The surface that this antibody Fv covered on its target, a DUF995 domain-containing protein from Hyphomicrobiales, combined a largely hydrophobic patch of strands with a neighbouring loop rich in charged residues.

Target sequence: MKFRLSVTALFFTCVPLSTTLSATLPEGATELSSQEVRSMYEGKSSDWKSVRIFFASDGSAKMVRKDKKAYGEGNWKVSGNKMCLTIETVQVASGKKQKVDDCYTWHKSGEKYFMRWSGDEAKADAYRDNEPSRLSKGDRVSKEFAGLKK

Starting Fv: VH: QVQLVQSGGEVKKPGASVKVSCKASGYNDTDNAVSWVRQAPGQGLEWMGWILPGTGKTKYAQKVQGRVSMTIDTHTSTANMELRSLRSDDTAVYYCAKDLWGEKKSNSPQHEEVWGQGTTVTVSS VL: DVVMTQSPLSLPVTLGQPASISCRSSQSLFFFFIPSALSWFQQRPGQSPRRLIYKVSNRDSGVPDRFSGSGSGTDFTLKISRVEAEDVGVYYCMQYRKTPYTFGGGTKVEIK

In silico complex, binder last:
């Protein structure tokens, strides 16, 4: 494909309205099942603010920073309505390693999904309602990961 | 201007309990967590835990886990921290603080960081 | 626990001169969504602490622009471009990446 054809992206990217919309969880929202959470991530790549992560079917994960200054690998798993990542990151320039542990808790209300990152537990309005749009089928990470690792 | 007013200082013996109160103009379910932070004489700051007003959910530092309880009474707009089984190294000024995690300048004053005046707790035999 | 190490512990400065305070964490404060979870607090003599800076470099309301924060990952700096008499006190960094949230040991700023 020539360049993702901006035409297609324009349907959803005319405004990145989803950038950090904070909300409280709506009344009547319910927890996703473990299978629903797994289906949200399995075989998909995230496109988050600073990183891309591929969530492999075998429970492995690979991560690259968008600025190419770090890469990482580790595991993801689902427990209840929660997905948790454990990634060992490596800084490209120094080889320095760091472990990152984060969890993401999911609810739904009607057709909308709400996600809270584990670092936001102290905030009342910490739910994000556009996170599924940041996941897409396919591995958009492993090739760059291999290049940075070498 | 939002203020947090704490209860007066206390002198306790080892093994006793202390309850420190922290009164605000109001706590509502859109407020971020209220933290408790202590400062031993001549020492730095130590985070003890937080309570989320909307849900009553708490998180405690492991060092005080099992000895601390944090609650919010919405009728009196008062946060309370109880520390049990006191030891001499619990001697400190105890602060409540609201909204230590604010991420942006808000048009809403209830999201601004605020500290109480501190409550001195002295534990001595 | 994440250990926060501040330097210097004592910082005498001449009025009108710059001051710089260093804070180093034992673990990266990077989040996938938030690059660094670090705040700076000021405690004037006899007063409660007050937050100056959040998320490394964002000043709170009412904080003079002579205060600035920078850094990333494990290394962070608070600068005062021109120290004033009212800046006397102890300055603390705090990480909120991982519970328990932890403060640095403090840097005492004094006028000399």
């Amino acid at each position: 494909m020539k360049f993702r054809l901006s035409v297609t992206a324009l349907f959803f990217t005319c405004v990145p309205l989803s950038t950090t919309l904070s909300a409280t969880l709506p009344e009547g929202a319910t927890e996703l099942s473990s299978q629903e959470v797994r289906s949200m991530y399995e075989g998909k790549s995230s496109d988050w603010k600073s990183v891309r992560i591929f969530f492999a079917s075998d429970g492995s994960a690979k991560m690259v920073r968008k600025d190419k200054k770090a890469y990482g690998e580790g595991n993801w798993k689902v427990s209840g309505n929660k997905m948790c990542l454990t990634i060992e990151t490596v800084q490209v320039a120094s080889g320095k390693k760091q472990k990152v542990d984060d969890c993401y808790t999911w609810h739904k209300s009607g057709e909308k999904y709400f996600m809270r990152w584990s670092g936001d537990e102290a905030k009342a309005d910490a739910y994000r309602d556009n996170e599924p749009s940041r996941l897409s089928k396919g591995d958009r990470v492993s090739k760059e990961f291999a290049g940075l690792k070498k | 201007q939002v203020q947090l007013v704490q209860s007066g200082g206390e002198v306790k013996k080892p093994g006793a309990s202390v309850k420190v109160s922290c009164k605000a103009s109001g706590y509502n379910d859109t407020d971020n967590a209220v933290s408790w932070v202590r400062q031993a004489p001549g020492q730095g700051l130590e985070w003890m835990g937080w309570i989320l007003p909307g849900t009553g959910k708490t998180k405690y530092a492991q060092k005080v886990q099992g000895r601390v309880s944090m609650t919010i009474d919405t009728h009196t707009s008062t946060a309370n921290m109880e520390l049990r089984s006191l030891r001499s190294d619990d001697t400190a000024v105890y602060y409540c603080a609201k909204d230590l995690w604010g991420e942006k300048k808000s048009n809403s004053p209830q999201h601004e960081e605020v500290w109480g005046q501190g409550t001195t707790v002295t534990v001595s035999s | 626990d994440v250990v926060m190490t501040q330097s210097p512990l004592s910082l005498p400065v001449t009025l009108g001169q710059p001051a710089s305070i260093s804070c180093r964490s034992s673990q990266s404060l990077f989040f996938f969504f938030i690059p660094s979870a670090l705040s700076w607090f000021q405690q004037r003599p006899g007063q409660s602490p007050r937050r100056l800076i959040y998320k490394v470099s964002n000043r709170d309301s009412g904080v003079p622009d002579r205060f600035s924060g920078s850094g990333s990952g494990t290394d962070f700096t608070l600068k005062i471009s021109r120290v004033e008499a009212e800046d006397v006190g102890v300055y603390y960094c705090m990480q909120y990446r991982k519970t328990p949230y932890t403060f640095g040991g403090g840097t005492k700023v004094e006028i000399k």

Nothing was measured in the laboratory: every structure was predicted, and every effect was judged from the computed interface. Numbering runs sequentially along each chain. Binder residues are marked heavy-chain or light-chain, and all others belong to the target.

Initially, light-chain F30 to I34 in CDR-L1 lay against a patch that included W48, V51, V100 and W117, while the heavy chain held the loop from E121 to A124. This design was the first baseline, and each variant was built on the best design so far.

The predicted effect of heavy-chain E103S on binding was neutral. Neither side chain at this CDR-H3 position made steady contact with the target, and although light-chain F33 lost its packing on W117, the baseline stood.

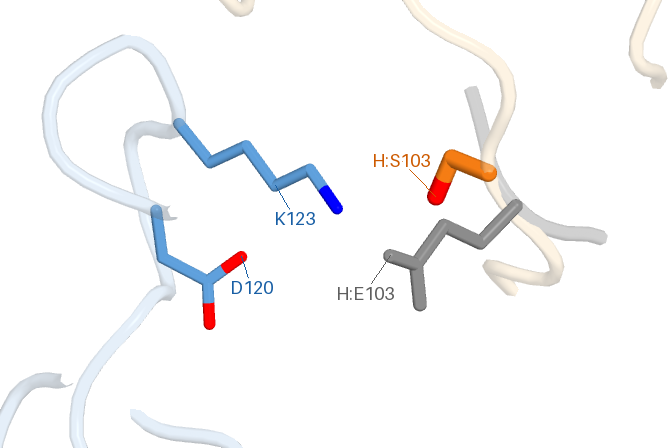
Heavy-chain E103S with D120 and K123, showing the old side chain in gray, the new one in orange and target residues in blue. Throughout, dashed lines are the polar contacts of just the one model drawn; the text follows the consensus of the predictions, so the two can differ.

A variant combining heavy-chain T30L and L52S with light-chain Q27Y and F32H was predicted to be a poorer binder. It had no reliable pose. Light-chain F32 had nestled among W48, V51, I53, L85, I87 and V100, where a polar histidine may fit badly, but the mutations were not tested separately.

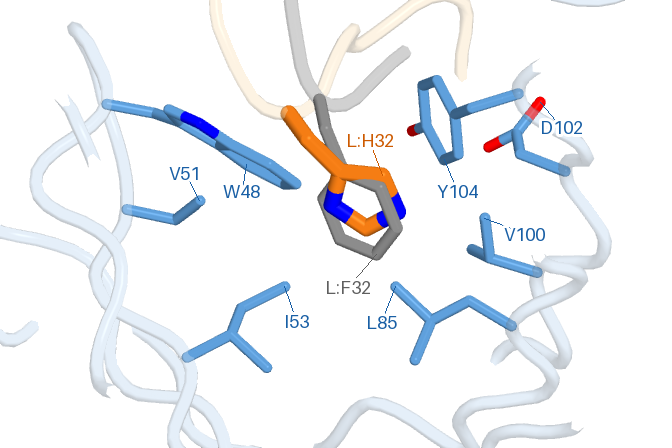
Light-chain F32H with W48, V51, I53, L85 and V100.

Heavy-chain D29E and D31P, together with light-chain F30Y and R97L, hurt predicted binding severely. The heavy-chain aspartates had only grazed A124, whereas light-chain F30 had packed on V51 and light-chain R97 had formed a salt bridge with D102. With no dependable pose, the cause remained unclear.

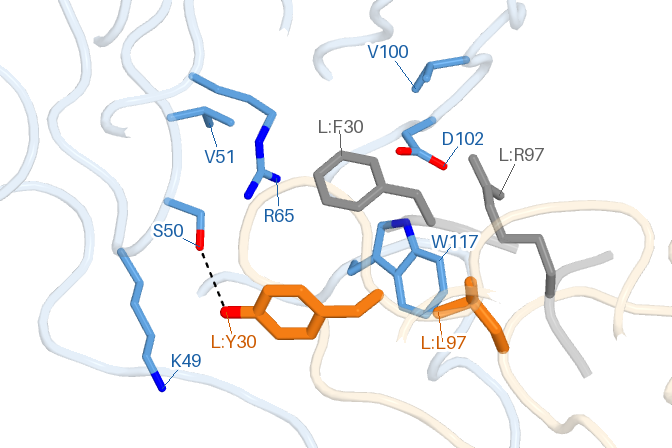
Light-chain R97L and F30Y with V51, V100, D102 and W117.

Heavy-chain K59N, W101Y and E103S plus light-chain F33E raised predicted affinity, and this variant became the baseline. Heavy-chain Y101 packed on A122 as tryptophan had, and light-chain R97 gained packing on W117. Yet heavy-chain N59 gave up the salt bridge to E121, and light-chain E33 kept none of phenylalanine's packing on W48, Y104, M115 and W117. The contacts did not readily explain the gain.

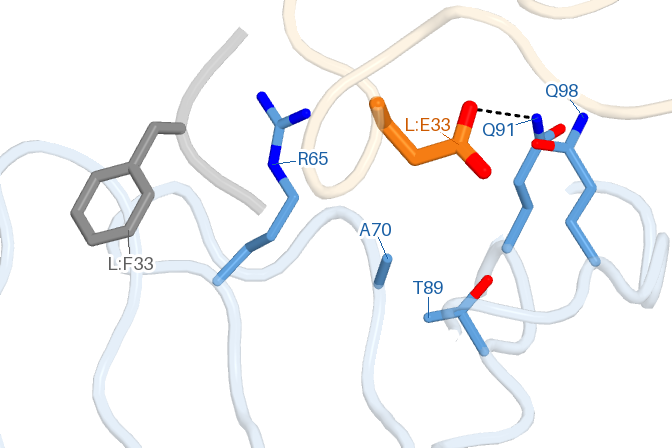
Light-chain F33E with R65, T89 and Q98, the old binder laid onto the new pose.

The computed effect of heavy-chain L52V was negative. In CDR-H2, leucine had brushed the stretch from E121 to A124, while valine packed on A122 and A124, and hydrogen bonds appeared elsewhere. These apparent gains left the decline unexplained, and leucine was kept.

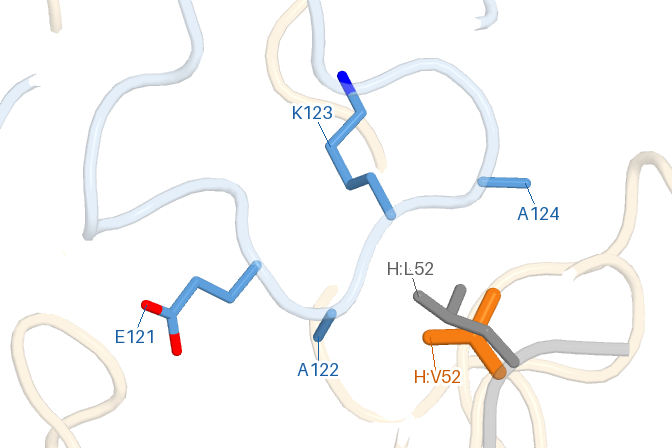
Heavy-chain L52V with E121, A122, K123 and A124.

A variant carrying heavy-chain D31R, K105G and S106D with light-chain F32I was likely a better binder, according to the prediction, and became the baseline. The pose shifted. In CDR-H1, where aspartate had barely reached A124, heavy-chain R31 made a backbone hydrogen bond to it and a salt bridge with D125, plausibly a better charge match. Light-chain I32 retained hydrophobic packing on M63 and V100, exchanging V51 and I53 for I87. Heavy-chain G105 and D106 made only glancing contacts, while heavy-chain K57 paired with E121. The credit belonged to the combination.

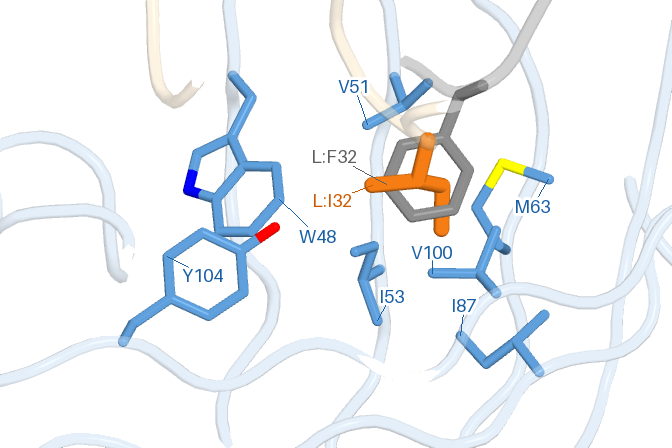
Light-chain F32I with V51, I53, M63, I87 and V100.

Light-chain R97S neither helped nor hurt predicted binding and was not adopted. This CDR-L3 position lost its salt bridge with D102, but light-chain F31 packed on that aspartate and the backbone of light-chain I32 hydrogen-bonded to it, perhaps in compensation.

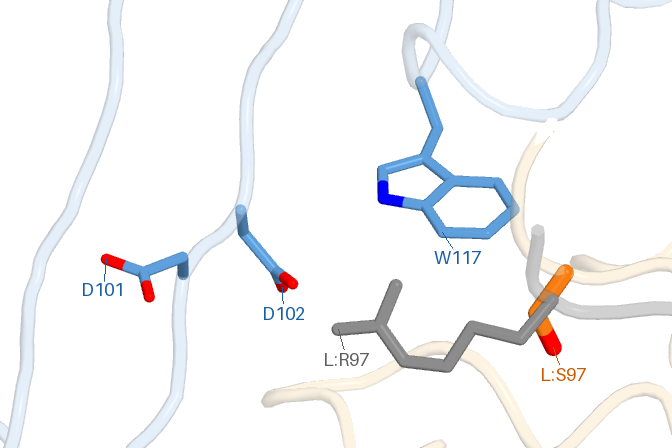
Light-chain R97S with D101, D102 and W117.

Relative to the baseline, heavy-chain R31M lowered predicted affinity. Methionine merely grazed A124, losing the backbone hydrogen bond as well as the packing and salt bridge with D125. Because methionine is long but uncharged, the result suggested that this site needed arginine's charge and not simply its reach.

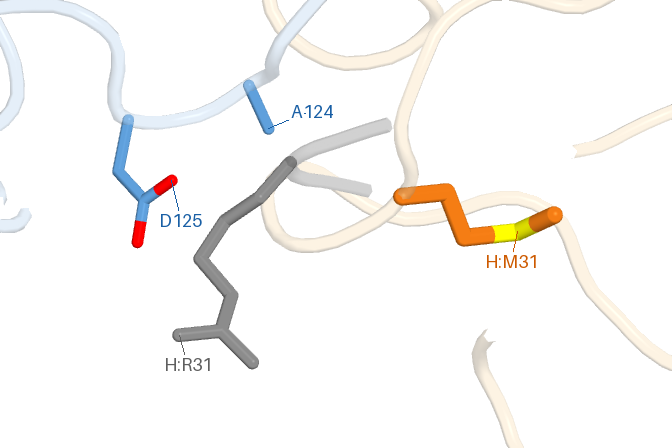
Heavy-chain R31M with A124 and D125.

The modelled effect of heavy-chain N28T, L100Y and G102S with light-chain F30D was strongly negative. Light-chain F30 had packed on Q98 and V100, whereas aspartate only skimmed R65. None of the new heavy-chain residues made steady contact, and in the shifted pose heavy-chain R31 lost its hold on A124 and D125. Placing a charge on the hydrophobic patch may have contributed.

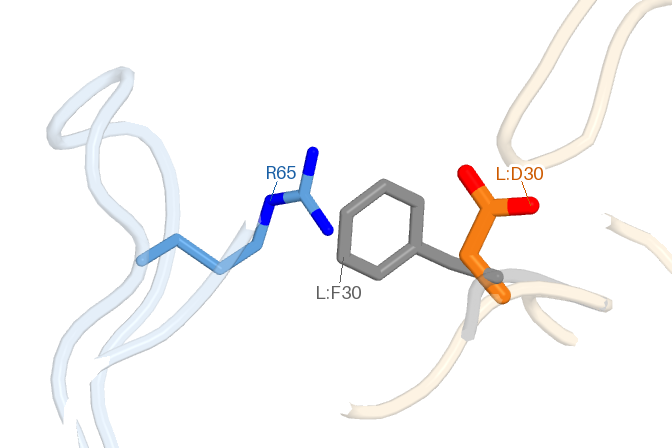
Light-chain F30D with R65, the old binder laid onto the new pose.

Heavy-chain R31G, D106W and N107H with light-chain E33Q gave what was expected to be a far poorer binder. Heavy-chain W106 gained packing on M115 and R128, and heavy-chain H107 a backbone hydrogen bond to S22. Light-chain E33 had by now settled against W48 and hydrogen-bonded to the K49 and S50 backbone; glutamine kept the W48 contact but bonded to R128 instead. Heavy-chain G31 lost the pairing with D125, a likely contributor given the methionine result.

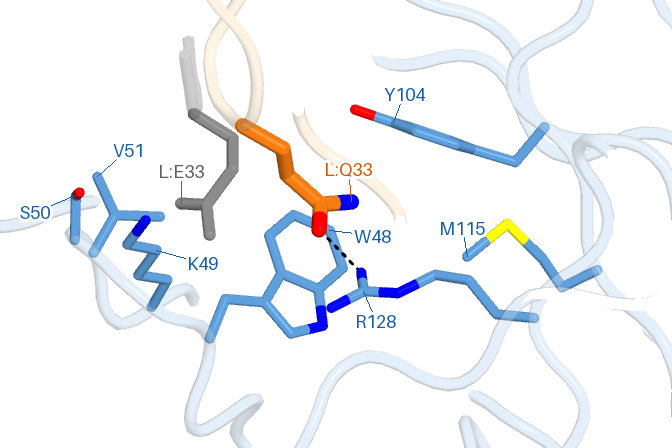
Light-chain E33Q with W48, K49, S50 and R128.

Combining heavy-chain A33L, D99G, G102S and N107D hurt modelled binding badly. No trustworthy pose emerged. Heavy-chain A33 had packed on A122 and shared a backbone hydrogen bond with it, a close approach that might leave no room for leucine. The other positions had touched the target only lightly, but could have shaped CDR-H3.

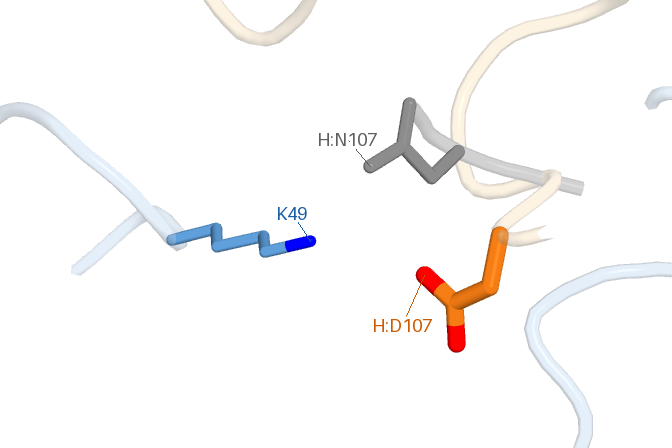
Heavy-chain N107D with K49, the variant laid onto the earlier design's pose.

Heavy-chain S103N kept predicted affinity at about the baseline level. Serine's hydrogen bond to D120 gave way to a faint contact, while heavy-chain D106 gained a salt bridge with R134. The hydrogen bond appeared replaceable, though serine stayed.

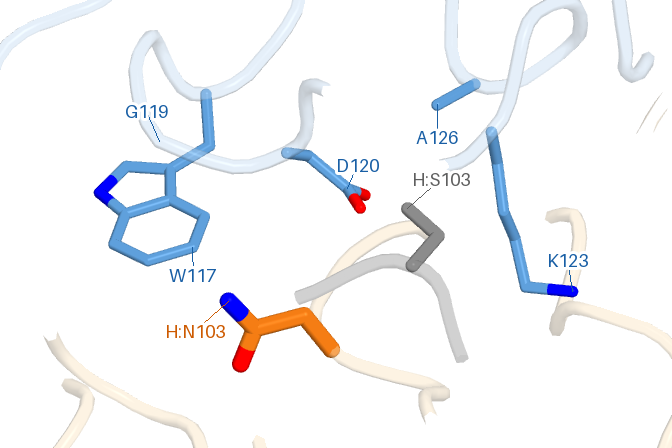
Heavy-chain S103N with D120 and K123.

The predicted effect of heavy-chain R31Y, D99Q and N107D with light-chain I32L was sharply negative. The complex could not be placed with confidence. Tyrosine removed the charge that had paired with D125, and leucine altered the branching of a side chain fitted against M63, I87 and V100, but no single cause could be isolated.

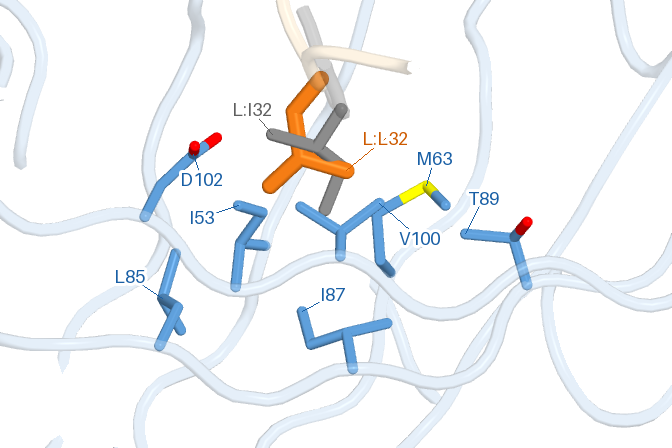
Light-chain I32L with M63, I87 and V100.

Heavy-chain W50Y was predicted to make a much poorer binder. Tryptophan in CDR-H2 had packed on both E121 and A122, but tyrosine reached only A122, and the salt bridge from heavy-chain K57 to E121 disappeared. The broader indole ring probably supported the glutamate in a position suited to that pairing.

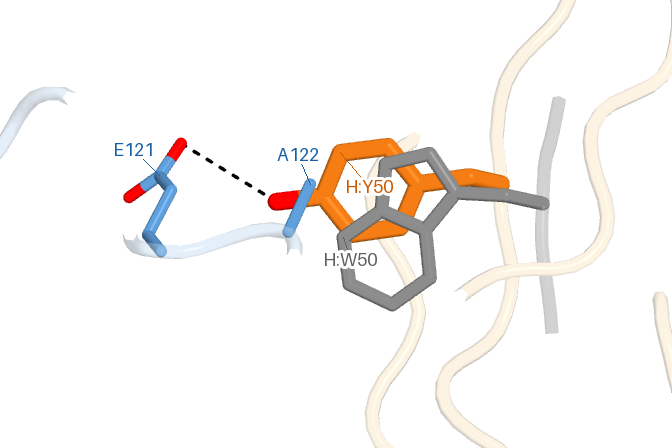
Heavy-chain W50Y with E121 and A122.

Heavy-chain K57Y hurt computed binding. Lysine's salt bridge with E121 was lost, and tyrosine found no steady contact. A new hydrogen bond from heavy-chain N59 to E121 apparently could not substitute for a positive charge.

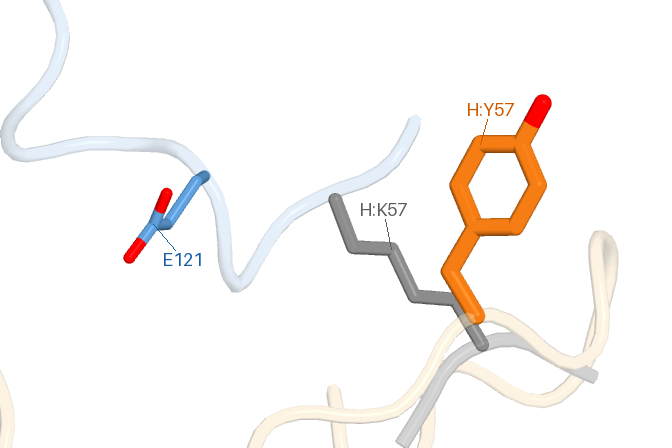
Heavy-chain K57Y with E121.

Heavy-chain N32V, S103F, N107G and H111W together lowered predicted affinity greatly. The pose became uncertain. Heavy-chain N32 and S103 had hydrogen-bonded to K123 and D120, respectively, which their nonpolar replacement side chains could not do. Added bulk beside this charged loop may also have mattered.

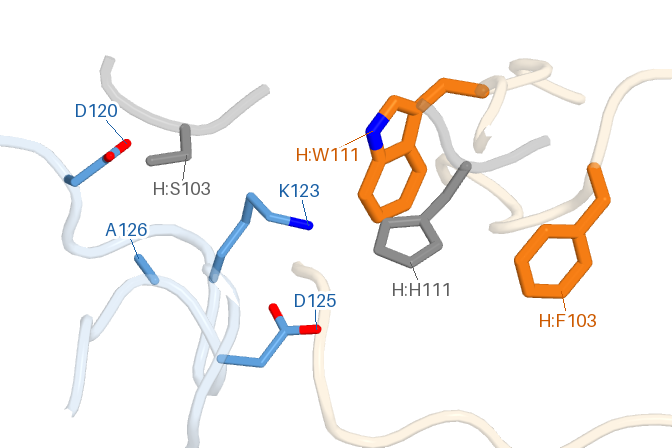
Heavy-chain S103F and H111W with D120, K123, D125 and A126, the variant laid onto the earlier design's pose.

The computed effect of light-chain I34F was positive, and the mutation was carried forward. Isoleucine no longer made steady contact in the baseline, whereas phenylalanine packed on W117, presumably because its larger ring could span the gap. Light-chain F30 also gained packing on T89, and light-chain E33 a salt bridge with R128.

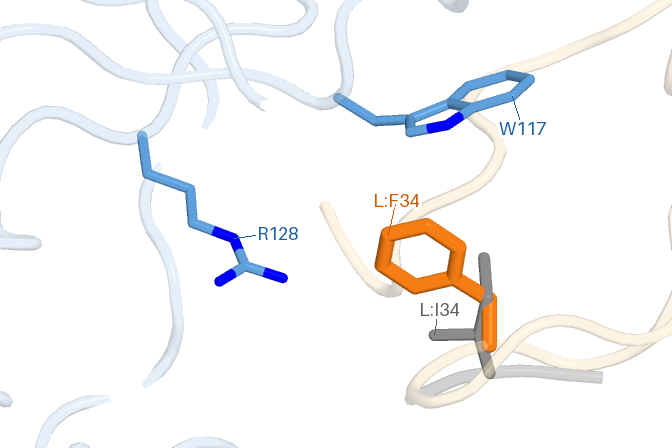
Light-chain I34F with W117 and R128.

This variant was the best overall, with a confidently modelled interface and far better predicted binding than the starting Fv. It carried heavy-chain D31R, K59N, W101Y, E103S, K105G and S106D, and light-chain F32I, F33E and I34F.

Final Fv: VH: QVQLVQSGGEVKKPGASVKVSCKASGYNDTRNAVSWVRQAPGQGLEWMGWILPGTGKTNYAQKVQGRVSMTIDTHTSTANMELRSLRSDDTAVYYCAKDLYGSKGDNSPQHEEVWGQGTTVTVSS VL: DVVMTQSPLSLPVTLGQPASISCRSSQSLFFIEFPSALSWFQQRPGQSPRRLIYKVSNRDSGVPDRFSGSGSGTDFTLKISRVEAEDVGVYYCMQYRKTPYTFGGGTKVEIK

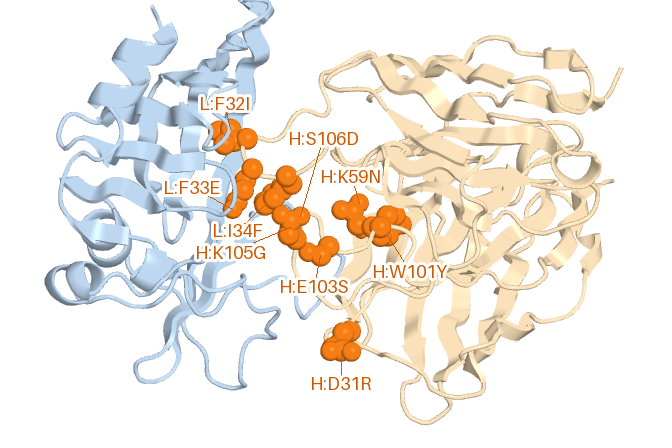
The final complex, with the target in pale blue, the binder in pale orange and side chains that differ from the start as orange spheres.

The predictions favored a binder that met the target's charged loop with complementary charges and close packing. Single mutations supported heavy-chain R31 against D125, heavy-chain K57 against E121, the broad ring of heavy-chain W50 over E121 and A122, and leucine over valine at heavy-chain position 52. A small heavy-chain A33, a polar heavy-chain N32 and heavy-chain K104, paired with D120, completed this grip, though none was tested alone.

On the strands, the favored design placed hydrophobic light-chain F30 and I32 around V100 and aromatic light-chain F31 and F34 on W117, with acidic light-chain E33 facing R128. Of these, only light-chain F34 was shown to help by itself. Light-chain position 97 tolerated serine, and heavy-chain position 103 asparagine. The predictions argued against removing the positive charges facing E121 and D125 or shrinking heavy-chain W50 and, less certainly, against polar residues on the hydrophobic patch or bulky ones pressed against the charged loop.